Reading an antibody interface on UPF0235 protein EPN93_19390, one trial at a time

The target is UPF0235 protein EPN93_19390 from an unclassified Spirochaetota bacterium, possibly one domain of it: MSYGIWMSAGYCMESKQISRIDIRVAPKSSQSKIVIEESARIKVFVNSPPADGKANAECIRLMARALDISKSRIEIEKGASARTKRIAITGLTTDEILKRLTHHVESSR
The starting binder is an antibody Fv, a VH and a VL chain, each numbered sequentially from its first residue: VH: QVQLVQSGAEVKKPGASVKVSCKASGFTLTNYVIHWVRQAPGQRLEWMGWINFKSGKTIYDAKFQGRVTITRDTSASTAYMELSSLRSEDTAVYYCARIGNGFTPKEVWGQGTLVTVSS VL: DIVMTQSPDSLAVSLGERATINCKSSQSVLTSFVNANALAWYQQKPGQPPKLLIYWARLRASGVPDRFSGSGSGTDFTLTISSLQAEDVAVYYCKQSANGITFGGGTKVEIK

Here is the predicted structure of the unmutated complex.
């Protein structure tokens, strides 16, 4: 039985899709929001300080809301203690991620 | 309703300058970047530069660096593009646009301003 | 600068038939941050500003009919109109925004 490994890695049996994007986290912000910069870089502003994983938890929560998926489908794959992070997202294509993020950012303007 | 309205057509002599205005109607420019793009008759679109409306930061294409100045008036919700030392090859329609560099589902373009430079 | 080359320069297609427009960039337009191509397609009719059709190489802009589709990656991109309509007569431009902003030379689409 590999279900435990499957669930602990954020994968589900119906999806084999893992898409990766790099984001830049700005902690201690007065706002909690996502911005797509003119360079196409995704910047995530969080209220939380960078310590004790609080900024990471807020970042995952914001991304999950923007993508309309559960937090368990979002993993910080690289850069957990850095401002630039690689985010692994299960069950969405890169196109769908970009479409949802773009619409989220536009609707919050 | 939501539109960018540009100033009218201009006729200029070589060596003169032109300043084109671009006013938002039905929305505010505060959270947007405004691009300037021109198109000479029968030619491709050429990007000239952009301005971040909140900060006033500008970026210009190298081709126009030194001749173009992009500014804004926040209270008037208006962006401006000034091109100096005009030459006949500067004859073009000049557009302002709220564009997202290929990653937004919505764009707003001005109607265009014809600038004719004749000797 | 990234040079954008479109082909053909002009294209005549019968109503209801497929139109295919190619765009090639001199360098990859793949953005490393999101692993996606910063490539857009525009439609322009005489006397009008350009209208966004496709963003991120493959995503249709708001209100664009599903007969328009974009494909390709890296340096080679295609705009397809699956069943040409009379209102599709226009000039079509690709644009890259991976490094600066550069437009292609355009492809004029006409009814055969």
């Amino acid at each position: 039985m590999s279900y435990g490994i499957w669930m602990s890695a954020g994968y589900c049996m119906e999806s084999k899709q893992i898409s990766r994007i790099d984001i830049r986290v700005a902690p201690k912000s007065s706002q909690s929001k996502i911005v797509i910069e003119e360079s196409a870089r995704i910047k995530v502003f969080v209220n939380s300080p960078p310590a004790d994983g609080k900024a990471n938890a807020e970042c995952i929560r914001l991304m999950a809301r923007a993508l309309d998926i559960s937090k368990s489908r979002i993993e910080i794959e690289k850069g957990a203690s850095a401002r630039t992070k690689r985010i692994a997202i299960t069950g969405l294509t890169t196109d769908e991620i970009l479409k949802r993020l773009t619409h989220h950012v536009e609707s919050s303007r | 309703q939501v539109q960018l309205v540009q100033s009218g057509a201009e006729v200029k002599k070589p060596g003169a300058s032109v300043k084109v205005s671009c006013k938002a109607s039905g929305f505010t420019l505060t959270n947007y970047v405004i691009h300037w793009v021109r198109q000479a008759p029968g030619q491709r679109l050429e990007w000239m530069g952009w301005i971040n409306f909140k900060s006033g930061k500008t970026i210009y294409d190298a081709k126009f660096q030194g001749r173009v100045t992009i500014t804004r008036d926040t209270s008037a919700s208006t962006a401006y593009m000034e091109l100096s030392s005009l030459r006949s090859e500067d004859t073009a329609v000049y557009y302002c646009a709220r564009i997202g560099n290929g990653f937004t589902p919505k764009e707003v373009w001005g109607q265009g301003t014809l600038v004719t430079v004749s000797s | 600068d990234i040079v954008m080359t479109q082909s053909p320069d002009s294209l005549a297609v019968s109503l209801g038939e497929r139109a295919t427009i190619n765009c090639k960039s001199s360098q990859s337009v793949l953005t490393s941050f999101v692993n996606a191509n910063a490539l857009a397609w525009y439609q322009q009719k005489p006397g009008q500003p350009p209208k966004l059709l496709i963003y991120w190489a493959r995503l249709r802009a708001s209100g664009v009919p599903d007969r328009f589709s974009g494909s390709g990656s890296g340096t080679d991109f295609t705009l397809t109109i699956s069943s040409l309509q009379a209102e599709d007569v226009a000039v079509y431009y690709c644009k890259q925004s991976a490094n600066g902003i550069t437009f292609g030379g355009g492809t004029k689409v006409e009814i055969k």

Every structure and outcome here is computed, and none has been measured in a laboratory.

The site on the target has three parts. One strand carries R20, I21 and D22. A second stretch runs from I36 through the acidic pair E37 and E38 to A40, R41 and I42. A helix offers D95, L98, K99, T102 and E106. The surface therefore mixes a greasy patch (I36, A40, I42, L98) with a rim of charges, many of them acidic.

In the starting model, VH covers the acidic stretch and the end of the helix. N101 hydrogen-bonds to the target's E38, and F103 lies against I36, E38 and A40. VL covers the rest: W56 sits over A40 and L98, R58 forms a salt bridge with D95, and L59 rests on D95 and K99. Each trial below changes the running best, which is replaced only when a variant is predicted to be better.

Trial 1 joins two replacements, VH R98K + VL L59V. How would you rate the pair for affinity: positive, negative or null?
Prediction: Negative, most likely; the running best stays. In CDR-H3, R98 has only slight contact with the target's E106, while K98 forms a salt bridge with it. In CDR-L2, L59 touches D95 and K99, but the shorter V59 keeps only K99. Lost greasy surface at 59 may outweigh the new charge pair, though the two replacements are not separated.

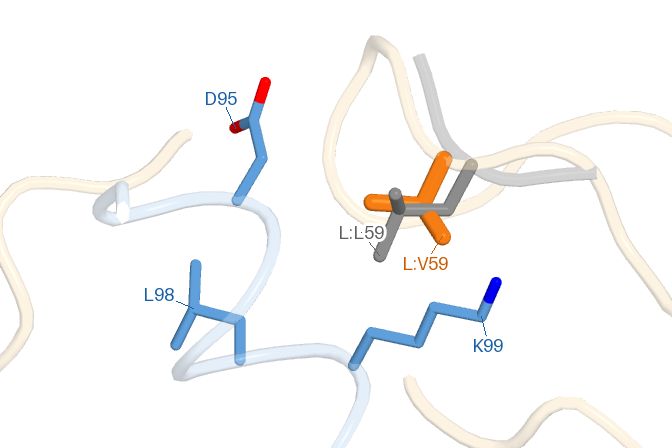
Close-up of VL L59V beside the target's D95, L98 and K99, with the old side chain gray, the new one orange and the target blue. Only one of the repeated predictions is pictured each time, with dashes for its possible hydrogen bonds; only those that persist from model to model count as bonds in the text.

Trial 2 is VH Y32Q + K106Y. Is this a favourable change for binding the target?
Prediction: No, unfavourable; the running best stays. In CDR-H1, Y32 lies against the target's R109, and Q32 hydrogen-bonds to it instead. In CDR-H3, K106 has no steady contact, while Y106 rests on E106. On paper this is a swap plus a gain, so the contacts do not explain the predicted loss.

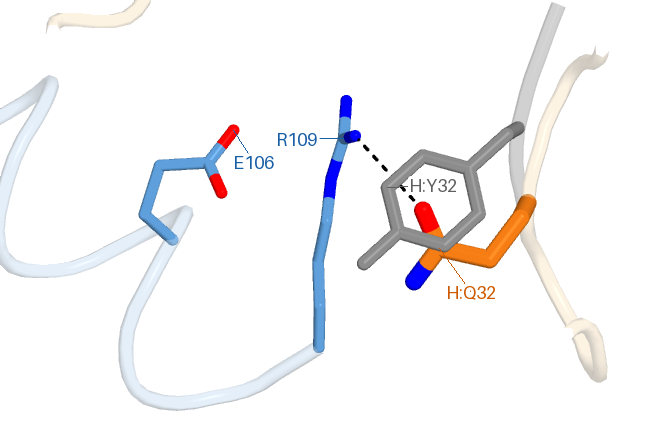
Close-up of VH Y32Q with the target's E106 and R109.

Trial 3 is VL S32R + F33G, both in CDR-L1. Does the pair leave the target bound more firmly than the running best does?
Prediction: No, about as firmly; the running best stays. Residue 32 has only marginal contact with D22 either way. F33 makes a backbone-to-backbone hydrogen bond with D22 and covers R41; G33 keeps the bond and loses the cover. Since the bond does not need a side chain, the phenyl ring may matter little here.

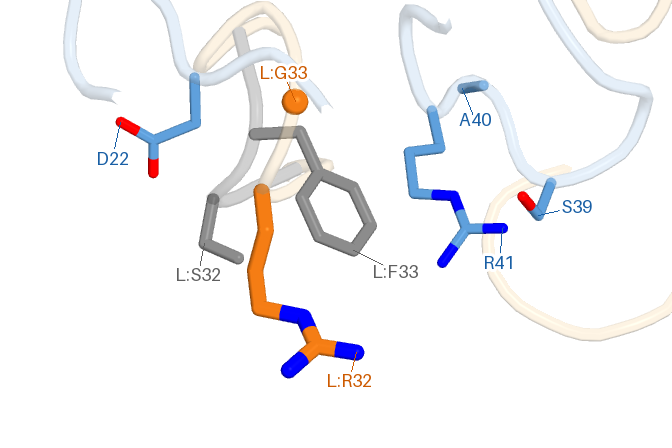
Close-up of VL F33G and S32R with the target's D22, S39, A40 and R41.

Trial 4 is VH N31W + W50R + VL L59W. Is binding to the target preserved?
Prediction: No, it is greatly reduced; the running best stays. The model settles on no reliable placement for this variant, so its new contacts cannot be read. Before the change, N31 and W50 only graze R109 and E38, whereas L59 has real contact with D95 and K99. The bulk of tryptophan at 59 may be hard to fit, but any of the three could be responsible.

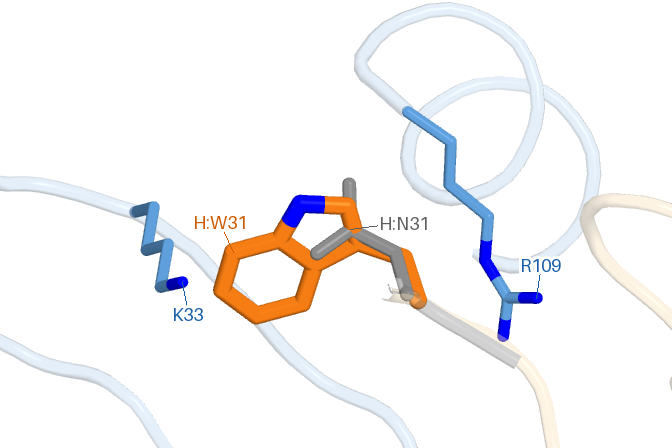
Close-up of VH N31W, laid onto the earlier design's pose, with the target's K33 and R109.

Trial 5 is VH F103L + VL S32N. Is this variant predicted to be the better binder?
Prediction: No, predicted worse; the running best stays. F103, in CDR-H3, covers I36, E38 and A40, and its backbone hydrogen-bonds to T102. L103 touches only A40. Position 32 changes little, still just grazing D22. The likelier cause is the smaller, non-aromatic side chain at 103, which covers less of the target.

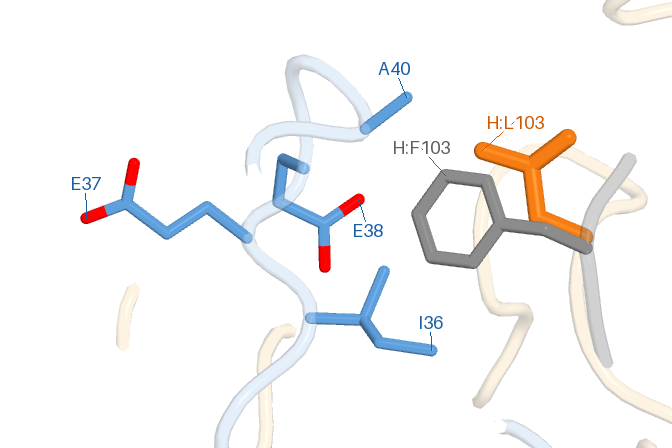
Close-up of VH F103L with the target's I36, E37, E38 and A40.

Trial 6 is a single replacement, VH P105T. How would you describe its impact on binding?
Prediction: Positive, most likely; this variant becomes the running best. P105 rests on T102 and H103 of the target. T105 instead hydrogen-bonds to E106 through both its backbone and its side chain. Nearby, F103 now also reaches I42, L98 and L101, while VH Y32 loses its contact with R109. A small polar side chain plausibly suits the acidic E106 better than proline does.

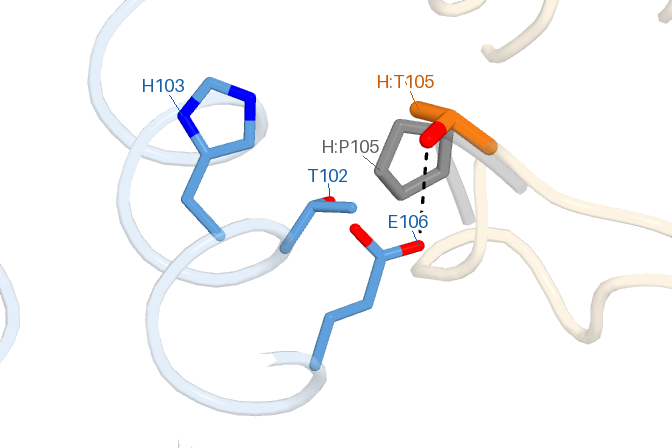
Close-up of VH P105T with the target's T102, H103 and E106.

Trial 7 is VH N101F + G102V + F103E, three neighbours in CDR-H3. Positive, negative or null for affinity?
Prediction: Negative, most likely, and by a wide margin; the running best stays. Again no dependable placement emerges. The running best has N101 hydrogen-bonding to the backbone of E37 and F103 spread over I36, A40, I42, L98 and L101. An acidic side chain at 103 would trade greasy cover for a negative charge near E37 and E38, a likely contributor, though the three are not separated.

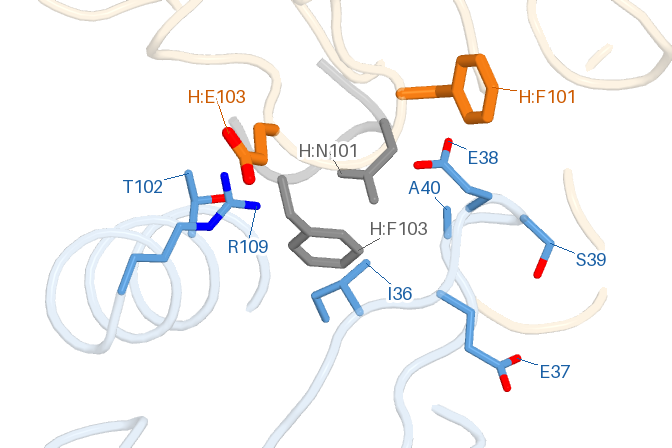
Close-up of VH F103E and N101F, laid onto the earlier design's pose, with the target's I36, E37, E38, S39, A40, T102 and R109.

Trial 8 is VH F103R + T105Y. Is this a favourable change for binding?
Prediction: No, unfavourable; the running best stays. R103 hydrogen-bonds to the backbones of I36 and E37, but no longer reaches I42, L98 or L101. Y105 lies against T102, H103 and E106, and both of T105's hydrogen bonds to E106 are gone. The lost greasy cover and the lost polar bonds could each contribute.

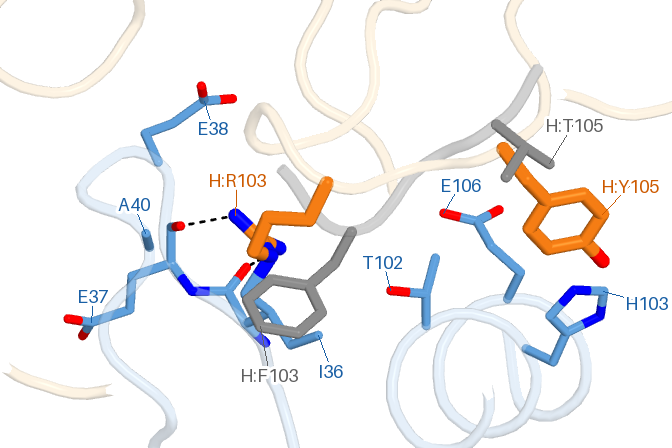
Close-up of VH F103R and T105Y with the target's I36, E37, E38, A40, T102, H103 and E106.

Trial 9 is VL L59K alone. Does it leave the target bound more firmly than the running best does?
Prediction: No, far less firmly; the running best stays. L59 sits against D95 and L98, and with K59 the model finds no trustworthy pose. Lysine might have been expected to pair with the acidic D95, but it also puts a charge where a greasy side chain met L98, and that is the probable cost.

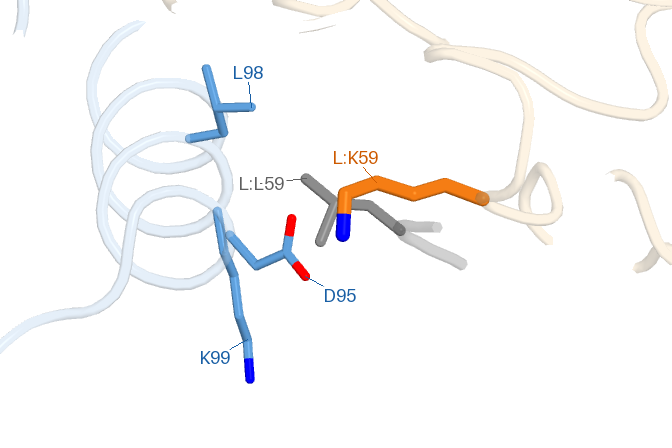
Close-up of VL L59K with the target's D95, L98 and K99.

Trial 10 is VH Y32Q + VL T31N. Is binding to the target preserved?
Prediction: Preserved and improved; this variant becomes the running best. By now VH Y32 only brushes R109, and Q32 has no steady contact. In CDR-L1, T31 has none either, but N31 hydrogen-bonds to the backbone of S39. VL N35 also gains a bond to the backbone of R20, while F33 gives up contacts with D22 and A40. The polar amide of N31 is a reasonable explanation, though Y32Q came with it.

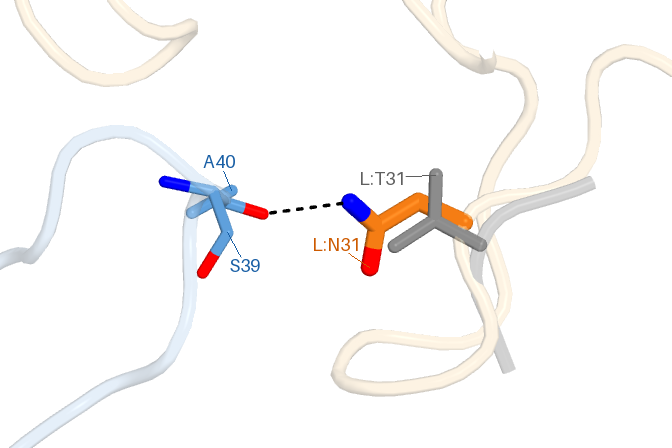
Close-up of VL T31N with the target's S39 and A40.

Trial 11 is VH G102S + VL R58E. Is this variant predicted to be the better binder?
Prediction: No, predicted far worse; the running best stays. G102 has only light contact with T102, but R58 forms the salt bridge with D95. The variant has no reliable pose. E58 would set negative against negative at D95, which probably hurts, although G102S is not ruled out.

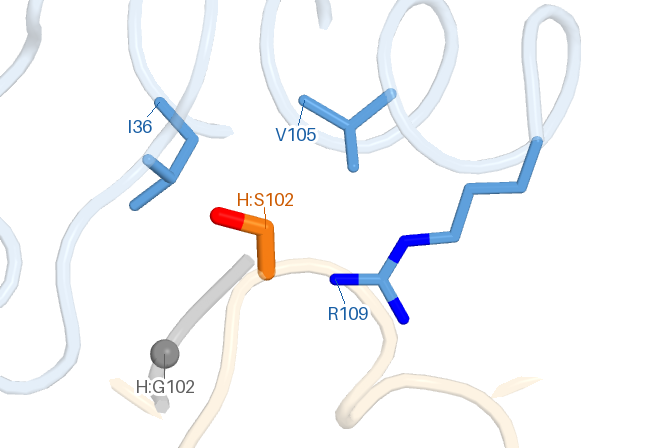
Close-up of VH G102S, laid onto the earlier design's pose, with the target's I36, V105 and R109.

Trial 12 is VH F103Y + VL F33Y + R58H. How would you describe the impact on binding?
Prediction: Negative, most likely; the running best stays. Y103 covers I36, E37, E38 and A40 and hydrogen-bonds to E38, but leaves I42, L98 and L101. Y33 keeps F33's contacts with D22 and R41. H58 has a hydrogen bond to D95 in place of R58's salt bridge. That weaker charge pairing may be the cost, but the trial cannot single it out.

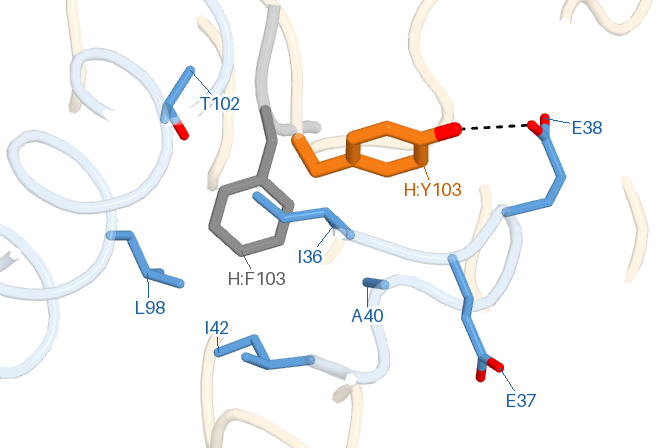
Close-up of VH F103Y with the target's I36, E37, E38, A40, I42, L98 and T102.

Trial 13 is VH T104I alone. Positive, negative or null for affinity?
Prediction: Null, most likely; the running best stays. T104 hydrogen-bonds to E106, and I104 merely grazes it. The loss may be cushioned by the neighbouring T105, which also bonds to E106.

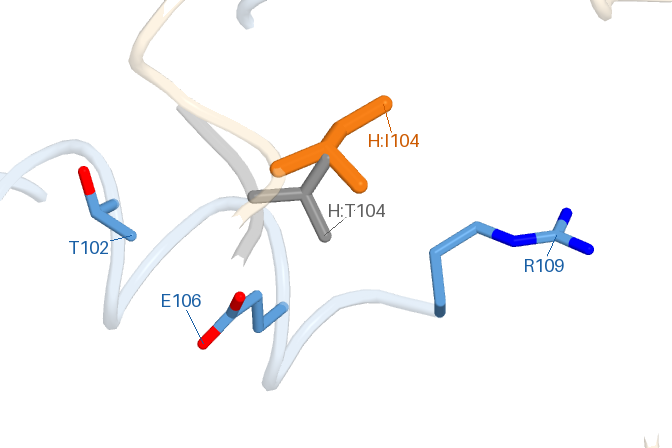
Close-up of VH T104I with the target's T102, E106 and R109.

Trial 14 is VH F103Y + E107Q + VL S32T. Is this a favourable change for binding?
Prediction: Yes, favourable; this variant becomes the running best. Y103 keeps I36 and A40, gives up I42, L98 and L101, and hydrogen-bonds to the backbone of E37. Residue 107 has no steady contact before or after, and VL residue 32 still only grazes D22. Elsewhere, the backbone of VH G100 bonds to E38, VL V34 reaches I42, and N101 loses its bond to the backbone of E37. Tyrosine's mix of ring and polar group plausibly suits this spot, yet the same replacement sat in a losing combination in trial 12, so the credit stays shared.

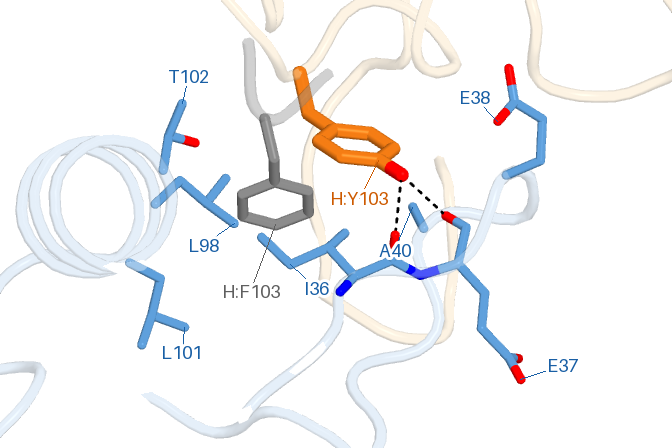
Close-up of VH F103Y with the target's I36, E37, E38, A40, L98, L101 and T102.

Trial 15 is VL W56M alone. Does it leave the target bound more firmly than the running best does?
Prediction: No, far less firmly; the running best stays. In CDR-L2, W56 covers A40 and L98, while M56 holds only L98. VH N101 gains bonds to the backbones of I36 and E37, but G100 loses E38, T104 loses E106 and VL N35 loses R20. The broad aromatic ring probably provides cover that a slim methionine cannot.

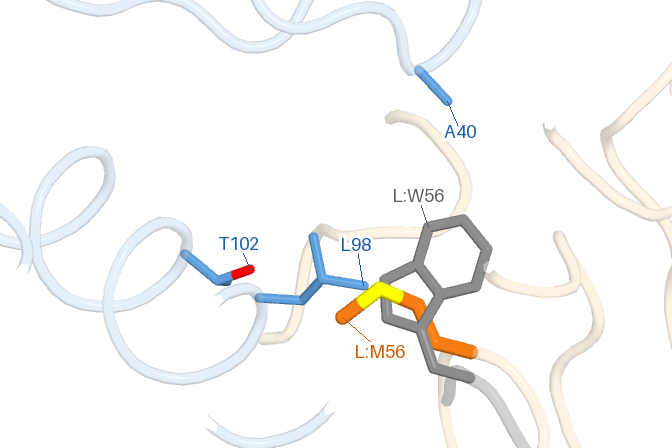
Close-up of VL W56M with the target's A40, L98 and T102.

Trial 16 is VH H35K + W50H + VL V34M. Is binding to the target preserved?
Prediction: No, it is reduced; the running best stays. H35 hydrogen-bonds to E38, and K35 forms a salt bridge with it. Residue 50 has no steady contact either way. M34 touches I36 and A40 as well as V34's I42 and L98. Against these gains, G100 loses its bond to E38 and N35 its bond to R20. The contacts alone do not settle why the result is worse.

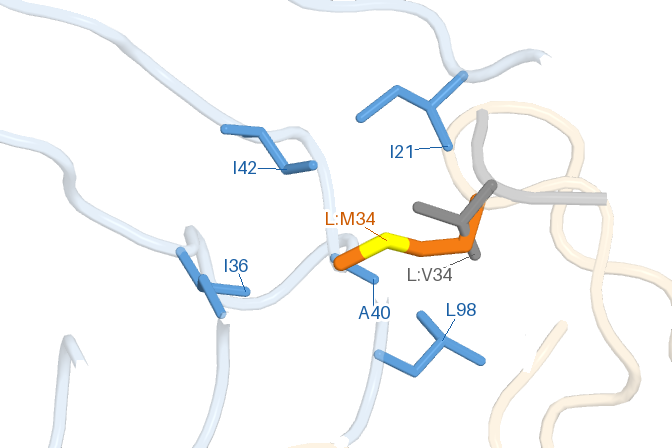
Close-up of VL V34M with the target's I21, I36, A40, I42 and L98.

Trial 17 is VH Y103D + VL L59Q. Is this variant predicted to be the better binder?
Prediction: No, predicted far worse; the running best stays. D103 has no steady contact, so Y103's hold on I36, A40 and the backbone of E37 disappears. Q59 bonds to the backbone of D95 but leaves L98 and K99. An acid beside E37 and E38 likely meets repulsion, and the lost greasy contact at 59 may add to it.

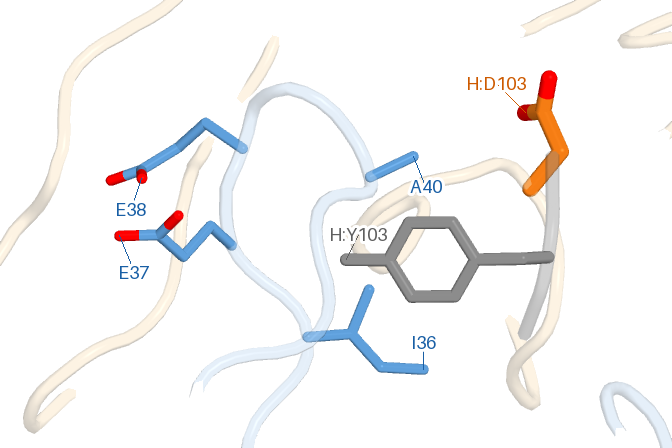
Close-up of VH Y103D with the target's I36, E37, E38 and A40.

The variant from trial 14 is the overall best, and it is predicted to be far better than the start. It carries VH Y32Q + F103Y + P105T + E107Q and VL T31N + S32T: VH: QVQLVQSGAEVKKPGASVKVSCKASGFTLTNQVIHWVRQAPGQRLEWMGWINFKSGKTIYDAKFQGRVTITRDTSASTAYMELSSLRSEDTAVYYCARIGNGYTTKQVWGQGTLVTVSS VL: DIVMTQSPDSLAVSLGERATINCKSSQSVLNTFVNANALAWYQQKPGQPPKLLIYWARLRASGVPDRFSGSGSGTDFTLTISSLQAEDVAVYYCKQSANGITFGGGTKVEIK

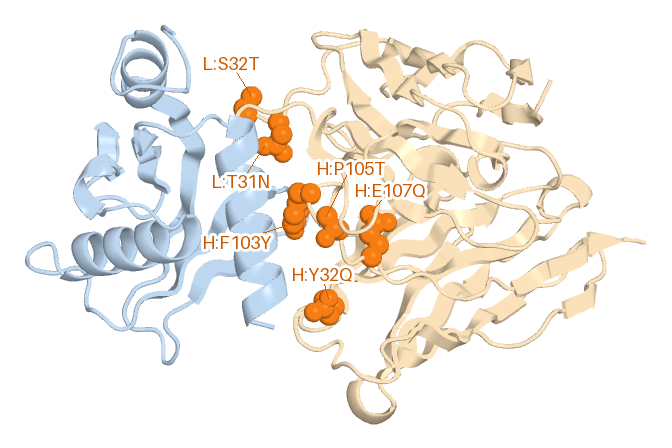
The whole final complex, with the target pale blue, the binder pale orange, and the side chains that differ from the start shown as orange spheres.

What does this target want from a binder? The predictions favor an aromatic side chain at VH 103, over I36 and A40. Phenylalanine and tyrosine both appear in running bests, while variants with leucine, arginine, glutamate or aspartate there all fare worse, always alongside other replacements. At VH 105, threonine is the best-supported choice, since P105T was tested alone and bonds to the target's E106. VH 104 looks tolerant.

On VL, the clearest need is W56, a broad aromatic over A40 and L98; methionine alone is predicted to cost a great deal. L59 should stay greasy and of middling size: lysine alone is strongly disfavored, and valine, tryptophan and glutamine appear only in losing combinations. R58 should keep its positive charge facing D95, though glutamate and histidine were tried only in company. N31 looks useful for its bond to the backbone of S39, with the credit shared with VH Y32Q. The side chain at 33 seems less critical, because glycine there came with little predicted change.

Above all, the predictions advise against placing acids near the target's E37, E38 or D95, and against giving up greasy cover over I36, A40 and L98 for an extra charge. New contacts alone are no guarantee: several variants gain a bond or a salt bridge and are still predicted to bind less well.